Antibody Fv variants against a Cloacibacillus HicB family protein

The Fv covered a surface of the Cloacibacillus HicB family protein formed by helices, strands and neighbouring loops, where aromatic and aliphatic side chains lay among charged ones. All structures and effects described here were computed, and none was checked by experiment.

Target sequence (possibly a single domain): MTPVENFEYPMVVYEDVENGERVWRGNFPGLHGCWLEAASKEEVLRLAPSVLWEYASACFETGWTPPHAPPVRWLEESGAGEVCVVRAKKPL

Starting Fv: VH: EVQLVESGGGLVQPGGSLRLSCAASGFDFSDYFMHWVRQAPGKGLEWVGWIDPYNGITNYADSVKGRFTISADTSKNTAYLQMNSLRAEDTAVYYCARGKSNSGVQFVLMPGLDYWGQGTLVTVSS VL: DIQMTQSPSSLSASVGDRVTITCRASQDIYSLLAWYQQKPGKAPKLLIYSAKRLQSGVPSRFSGSGSGTDFTLTISSLQPEDFATYYCQQGLRAPGTFGQGTKVEIK

Backbone model:
Amino acid sequence: MTPVENFEYPMVVYEDVENGERVWRGNFPGLHGCWLEAASKEEVLRLAPSVLWEYASACFETGWTPPHAPPVRWLEESGAGEVCVVRAKKPL
Amino acid sequence: EVQLVESGGGLVQPGGSLRLSCAASGFDFSDYFMHWVRQAPGKGLEWVGWIDPYNGITNYADSVKGRFTISADTSKNTAYLQMNSLRAEDTAVYYCARGKSNSGVQFVLMPGLDYWGQGTLVTVSS
Amino acid sequence: DIQMTQSPSSLSASVGDRVTITCRASQDIYSLLAWYQQKPGKAPKLLIYSAKRLQSGVPSRFSGSGSGTDFTLTISSLQPEDFATYYCQQGLRAPGTFGQGTKVEIK
């Protein structure tokens, strides 16, 4: 059992526009390069555990310690989007 | 103008080592995942691995894990592929490629590799 | 690993024809699919990212469609410069696997 299975991190979920097209995005503040996009919010929420798993696995294999997440209340007050705490889950 | 230039390819015997370089310019090197992709002669594309130059995090294909090491030097805007314990099946053109990002933020998920170098040939032969 | 299967392996078509290439993933990859064009002796070039989005500088005759497991690259009116091999790639997770390629030959 790897330490990745206990890894949790807040994600900011928001709607955005790319090339005139609406998309949904999730960003893990403090985890450089860890974010995702999908056609719907539901898809972002469904993908997020696997994305976090991939990122966390790479961190632990490389020996890089992820920084502590900003407090959830702080993220909520930023107005950047809805905040969801995500637990890393190994993809099937 | 985004440019990626690979170098360091050549002929090596089985069990040998080579180090490939990918010199990057025209973008903020720390903001993009850098990938290595290889193509055996007459064959398709095979993903090798990636690095986030910002923090040094890497990921590898199982076929190269433990033998290949990806690294980056942000002061030189250069990614490296150290290849050890080379085998005949490692013979390929090796490309470096930049992962597409949103506003300079990289994706762990890969929507696409938007710029590629010209490739450098590695031949592993007795 | 997620397997990517392209169809057909090769095709021949005339200038002006509509060409369709398909790519099937062994599991749901949502819209995390890229298409590349590669000409002999050259590096691949990104055409389509996120299944449907046209990369900057790519002619509008190229389009992508699909989600989930089944994806299509379409060239609406084939041009002489479109002679190449085309690859799909899934971006859901490592290893970022490619399809085996589809060679397009101009009659």
């Amino acid at each position: 059992m790897t330490p990745v299975e206990n890894f949790e991190y807040p994600m900011v979920v928001y709607e955005d526009v790319e090339n005139g097209e609406r998309v949904w995005r999730g960003n893990f503040p403090g985890l450089h390069g860890c974010w995702l996009e999908a056609a719907s919010k539901e898809e972002v929420l469904r993908l997020a555990p696997s994305v976090l798993w991939e990122y966390a696995s790479a961190c632990f294999e490389t020996g890089w310690t992820p920084p502590h997440a900003p407090p959830v209340r702080w993220l909520e007050e930023s107005g950047a989007g809805e905040v969801c705490v995500v637990r890393a889950k190994k993809p099937l | 103008e985004v440019q990626l230039v690979e170098s360091g390819g050549g002929l090596v015997q089985p069990g040998g080592s080579l180090r490939l370089s990918c010199a990057a310019s025209g973008f903020d090197f720390s903001d993009y995942f850098m990938h290595w992709v290889r193509q055996a002669p007459g064959k398709g594309l095979e993903w090798v691995g990636w690095i986030d130059p910002y923090n040094g995090i890497t990921n590898y294909a199982d076929s190269v894990k433990g033998r290949f090491t990806i690294s980056a030097d942000t002061s030189k805007n250069t990614a490296y592929l150290q290849m050890n314990s080379l085998r005949a099946e490692d013979t390929a053109v090796y490309y470096c490629a930049r992962g597409k990002s949103n506003s300079g933020v990289q994706f762990v998920l890969m929507p696409g590799l938007d710029y590629w170098g010209q490739g450098t040939l590695v031949t592993v032969s007795s | 690993d997620i397997q990517m299967t392209q169809s057909p392996s090769s095709l021949s078509a005339s200038v002006g024809d509509r060409v369709t290439i398909t790519c099937r993933a062994s599991q749901d990859i949502y819209s995390l699919l890229a298409w590349y064009q590669q000409k002999p002796g050259k590096a691949p070039k990104l055409l389509i990212y996120s299944a449907k989005r046209l990369q900057s500088g790519v002619p509008s005759r190229f389009s992508g469609s699909g989600s989930g497991t089944d994806f299509t690259l379409t060239i609406s009116s084939l041009q002489p410069e479109d002679f190449a091999t085309y690859y799909c790639q899934q971006g859901l997770r490592a290893p970022g696997t490619f399809g085996q390629g589809t060679k397009v030959e101009i009659k």

Numbering is sequential along each chain. H: and L: mark the antibody's heavy and light chains, and unprefixed residues belong to the target. Each variant was made from, and compared with, the best design so far, termed the baseline.

(1) H:M110N replaced a CDR-H3 methionine that had no stable contact with the target. The mutation was predicted to be neutral and was not kept. Asparagine made no stable contact either, and the loss of packing between H:Ile57 and Cys59 carried no apparent cost.

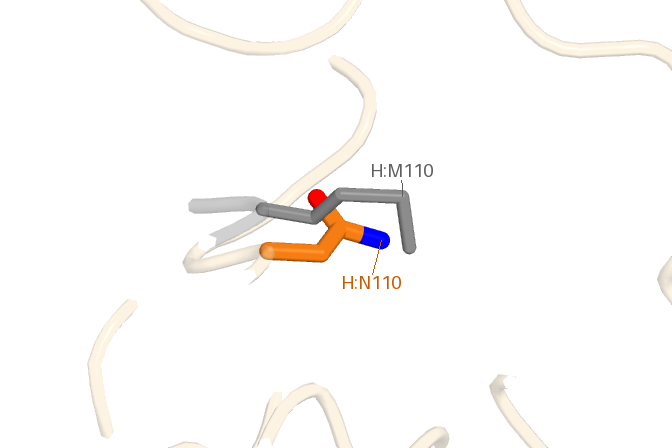
H:M110N, with no target residue near enough to draw; close-ups show the old side chain in gray, the new one in orange and target residues in blue. Only one of the repeated predictions is pictured each time, with dashes for its possible hydrogen bonds; the text goes by what most predictions agree on, which may be fewer bonds.

(2) H:S30Y enlarged a CDR-H1 serine that only grazed His32. The modelled interaction was essentially unchanged, and the baseline stood. Tyrosine touched His32 just as lightly, suggesting a position too peripheral for an aromatic ring to help.

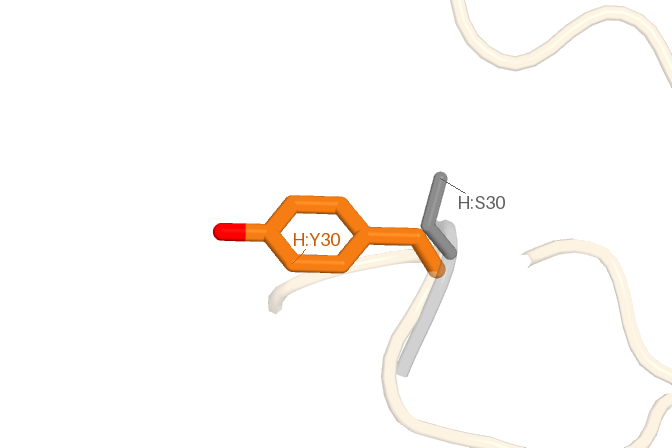
H:S30Y, with no target residue close enough to appear.

(3) H:N55G removed a CDR-H2 side chain that rested against Trp64. This was predicted to be damaging, so asparagine stayed. The variant could not be placed reliably on the target, leaving its contacts uncertain. Glycine may have given up the tryptophan contact while also loosening the loop.

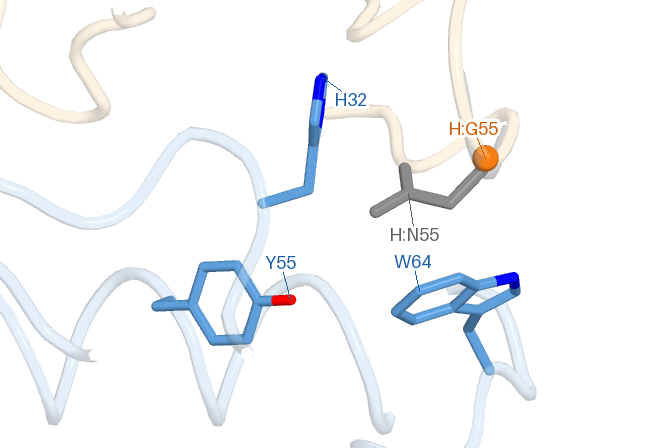
H:N55G with target His32, Tyr55 and Trp64.

(4) H:N102W altered a CDR-H3 asparagine that lay against Arg25 and Trp35. The mutation was expected to reduce affinity and was dropped. No dependable binding geometry emerged, so crowding of the target's strands by the large indole remained only a possible explanation.

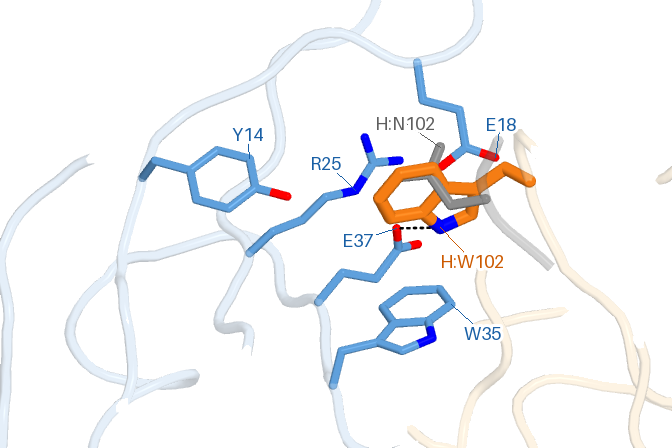
H:N102W with target Tyr14, Glu18, Arg25, Trp35 and Glu37.

(5) L:L32H exchanged a CDR-L1 leucine that packed against Leu47. The modelled interface improved greatly, and this variant became the baseline. The histidine formed a hydrogen bond to the backbone of Glu37. Elsewhere, H:Ile57 gained contact with Thr62, L:Leu92 met Leu47, and L:Ala94 made a backbone hydrogen bond to Glu54. The H:Gln106 backbone bond to Trp35, the L:Arg53 salt bridge to Glu18 and the L:Arg93 packing on Glu54 were lost. Histidine offers bulk similar to leucine's with added polar atoms, which probably suited this boundary between a hydrophobic side chain and exposed backbone, and may have helped reseat the Fv.

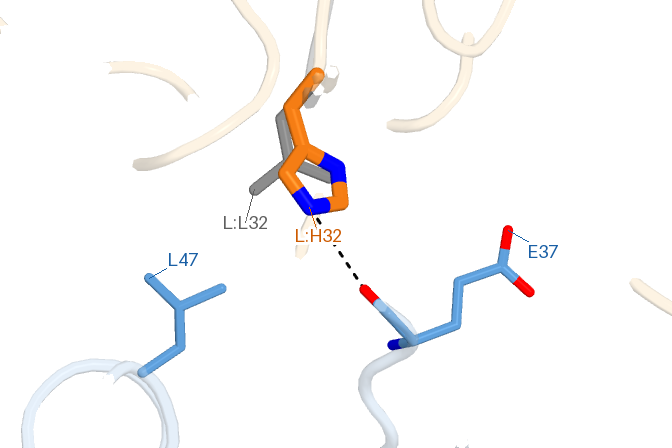
L:L32H with target Glu37 and Leu47.

(6) L:Y49R put a positive charge in place of a framework tyrosine that, in this baseline, only brushed Glu18. The modelled interaction became weaker, and tyrosine was retained. Arginine formed salt bridges with Glu18 and Glu37 but also approached Arg25, while H:Ile57 lost Thr62. Repulsion from Arg25, together with the cost of stripping water from charged groups, may have outweighed the new ion pairs.

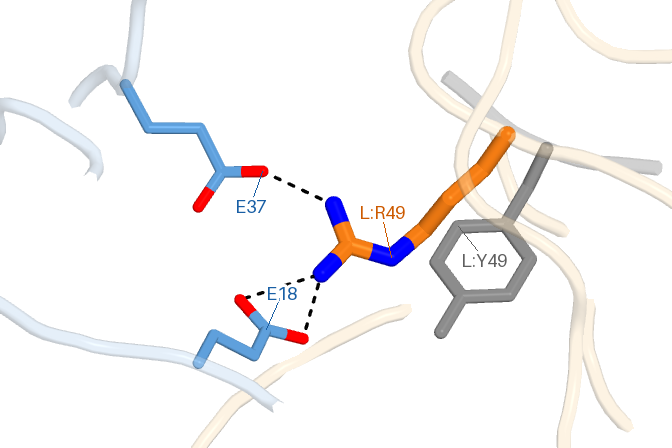
L:Y49R with target Glu18 and Glu37.

(7) H:D52F replaced a CDR-H2 aspartate that both hydrogen-bonded to and packed against His32. The mutation was expected to enhance affinity and was carried into the baseline. Phenylalanine lay across His32 and Gly33, H:Asp31 now supplied a hydrogen bond to His32, and H:Phe107 gained contact with Glu37. H:Ile57 lost Trp64, and H:Thr58 lost a hydrogen bond to Thr62. Because glycine leaves the backbone exposed, a flat ring probably covered this loop better than a short, charged side chain.

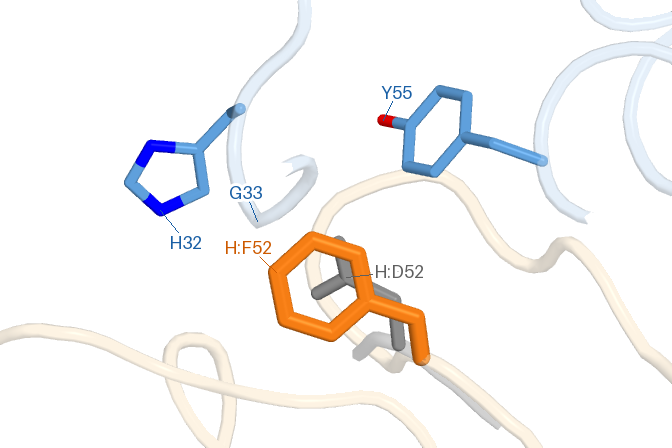
H:D52F with target His32, Gly33 and Tyr55.

(8) H:N102S shortened the CDR-H3 asparagine, which by now packed against Glu18. The change was predicted to be tolerated, without advantage, and was not adopted. Serine hydrogen-bonded to Glu18 and Arg25. Taken with the tryptophan result, this suggested that small polar residues suited the site, and that bonds to these charged groups largely replaced bonds to water.

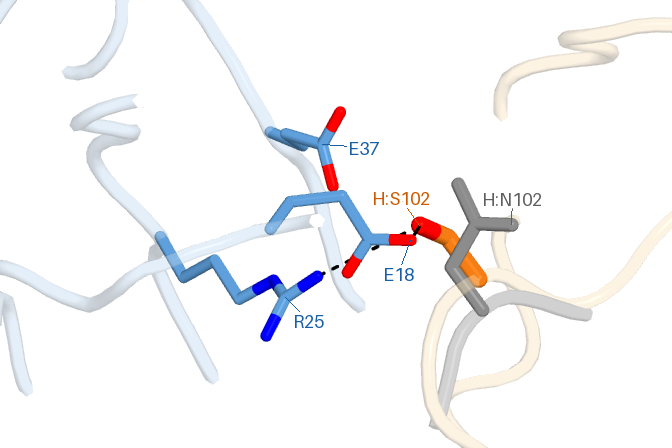
H:N102S with target Glu18, Arg25 and Glu37.

(9) L:A94T added a hydroxyl at a CDR-L3 position whose backbone bonded to Glu54. Predicted affinity stayed about level, and alanine remained. Threonine kept the backbone bond and added a side-chain hydrogen bond to the same glutamate, perhaps too exposed to solvent to contribute much.

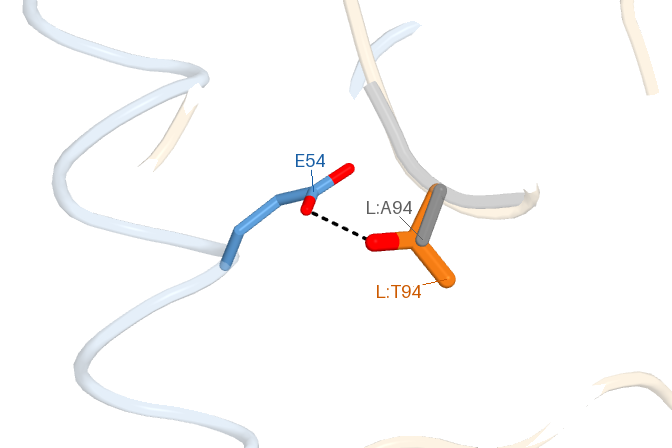
L:A94T with target Glu54.

(10) H:V105R substituted a long, charged residue for a CDR-H3 valine that sat against Trp35. The effect was predicted to be neutral, leaving the baseline in place. Arginine preserved the Trp35 contact and reached Tyr14 with a hydrogen bond. Its aliphatic stem probably stood in for valine, while the extra bond brought no evident gain.

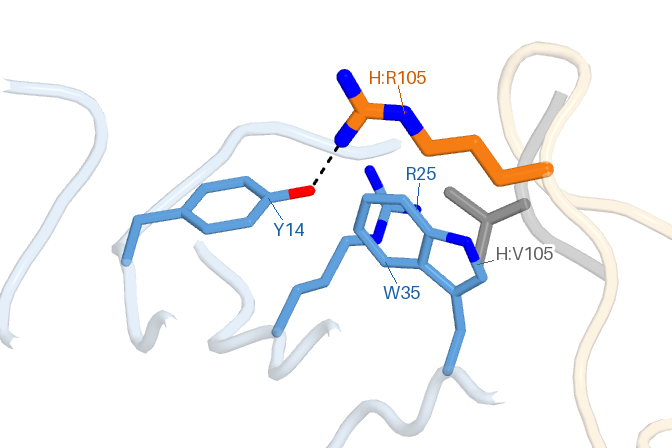
H:V105R with target Tyr14, Arg25 and Trp35.

(11) L:H32S shrank the CDR-L1 histidine, which in the current baseline made only light contact with Glu37 and Leu47. The mutation was predicted to be strongly deleterious and was discarded. Serine had no stable target contact, and L:Arg53 lost its salt bridge to Glu37. The histidine's slight contacts did not fully explain so large an effect. Since both leucine and serine fared much worse in the models, the position may have needed bulk and polarity together.

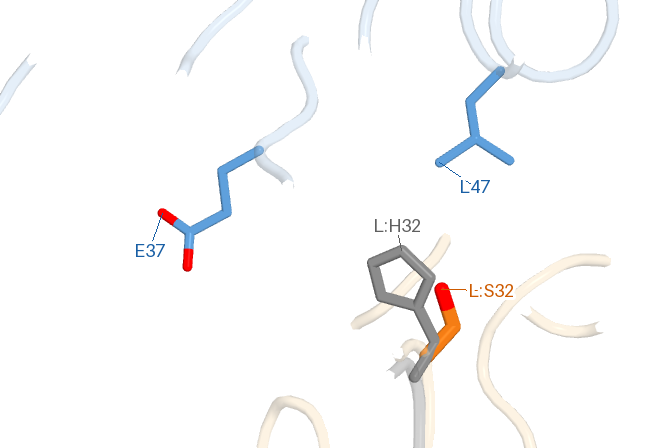
L:H32S with target Glu37 and Leu47.

(12) H:I57A trimmed a CDR-H2 isoleucine that packed against Tyr55, Ala58 and Cys59. The modelled interface deteriorated sharply, so isoleucine was kept. Alanine still touched Ala58 and Cys59 but no longer reached Tyr55. The larger, branched side chain probably buried a hydrophobic patch on the helix that a methyl group left partly uncovered.

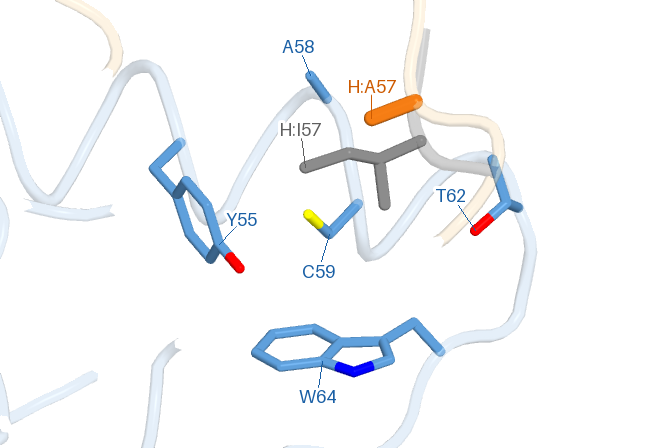
H:I57A with target Tyr55, Ala58, Cys59, Thr62 and Trp64.

(13) H:V105M lengthened the CDR-H3 valine next to Trp35 without adding charge. It was predicted to be tolerated but no better, and was not retained. Methionine packed against both Trp35 and Arg25. Valine, arginine and methionine all contacted the tryptophan and performed alike, suggesting that extra reach mattered little.

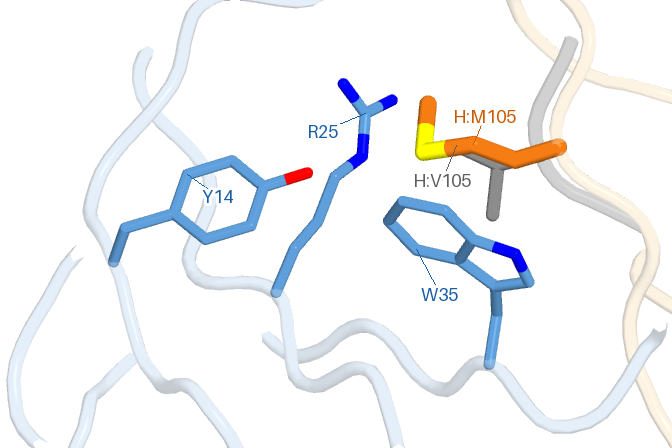
H:V105M with target Tyr14, Arg25 and Trp35.

(14) H:F52T replaced the CDR-H2 ring covering His32 and Gly33 with a small polar side chain. The modelled interaction weakened, and phenylalanine stayed. Threonine scarcely reached His32. Although H:Ile57 regained Trp64, the hydrogen bonds from H:Asp31 to His32 and from H:Asn55 to Tyr55 disappeared. As with aspartate, a short side chain seemed unable to cover the loop as the ring did.

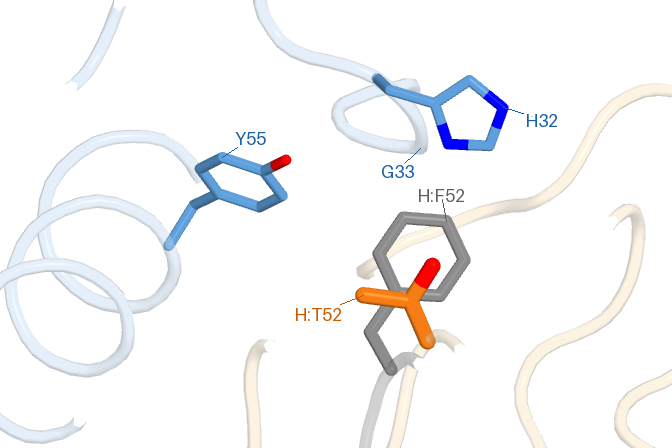
H:F52T with target His32, Gly33 and Tyr55.

(15) H:M110L exchanged the CDR-H3 methionine, still without a stable target contact, for another hydrophobic residue. The modelled interface neither improved nor deteriorated appreciably, and methionine was kept. Leucine also failed to engage the target, and a new backbone-to-backbone hydrogen bond between H:Val108 and Trp35 gave no net benefit. Together with the asparagine variant, this suggested that the side chain contributed little.

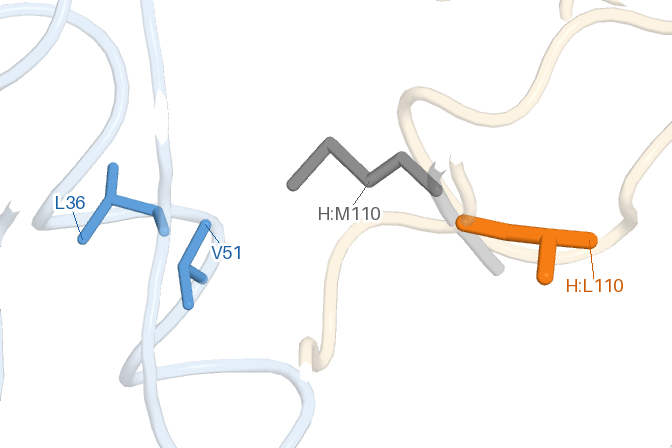
H:M110L with target Leu36 and Val51.

The best design overall combined L:L32H/H:D52F. It was predicted to bind far more strongly than the starting Fv, and its interface was modelled with confidence.

Final Fv: VH: EVQLVESGGGLVQPGGSLRLSCAASGFDFSDYFMHWVRQAPGKGLEWVGWIFPYNGITNYADSVKGRFTISADTSKNTAYLQMNSLRAEDTAVYYCARGKSNSGVQFVLMPGLDYWGQGTLVTVSS VL: DIQMTQSPSSLSASVGDRVTITCRASQDIYSHLAWYQQKPGKAPKLLIYSAKRLQSGVPSRFSGSGSGTDFTLTISSLQPEDFATYYCQQGLRAPGTFGQGTKVEIK

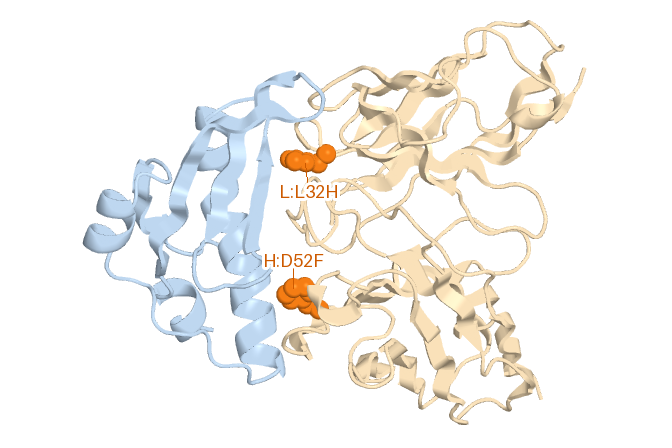
The whole final complex, with the target in pale blue, the Fv in pale orange and side chains differing from the start as orange spheres.

Overall, the predictions favored a bulky polar residue, histidine, at L:32 beside Glu37 and Leu47, an aromatic ring at H:52 over His32 and Gly33, and a substantial hydrophobic side chain at H:57 against Tyr55, Ala58 and Cys59. They also favored keeping H:Asn55 beside Tyr55 and Trp64, a small polar residue at H:102, and aliphatic contact with Trp35 at H:105. The final model included further contacts that were never varied directly, notably H:Phe107 along Trp35 to Glu37, L:Tyr30 against Glu43, Arg46 and Leu47, and L:Arg53 paired with Glu21 and Glu37. The substitutions tried at H:30, H:110 and L:94 made little difference, and extra hydrogen bonds alone did not ensure a gain. The models argued against shrinking L:32, H:52, H:55 or H:57, placing tryptophan at H:102, or bringing a positive charge near Arg25 from L:49.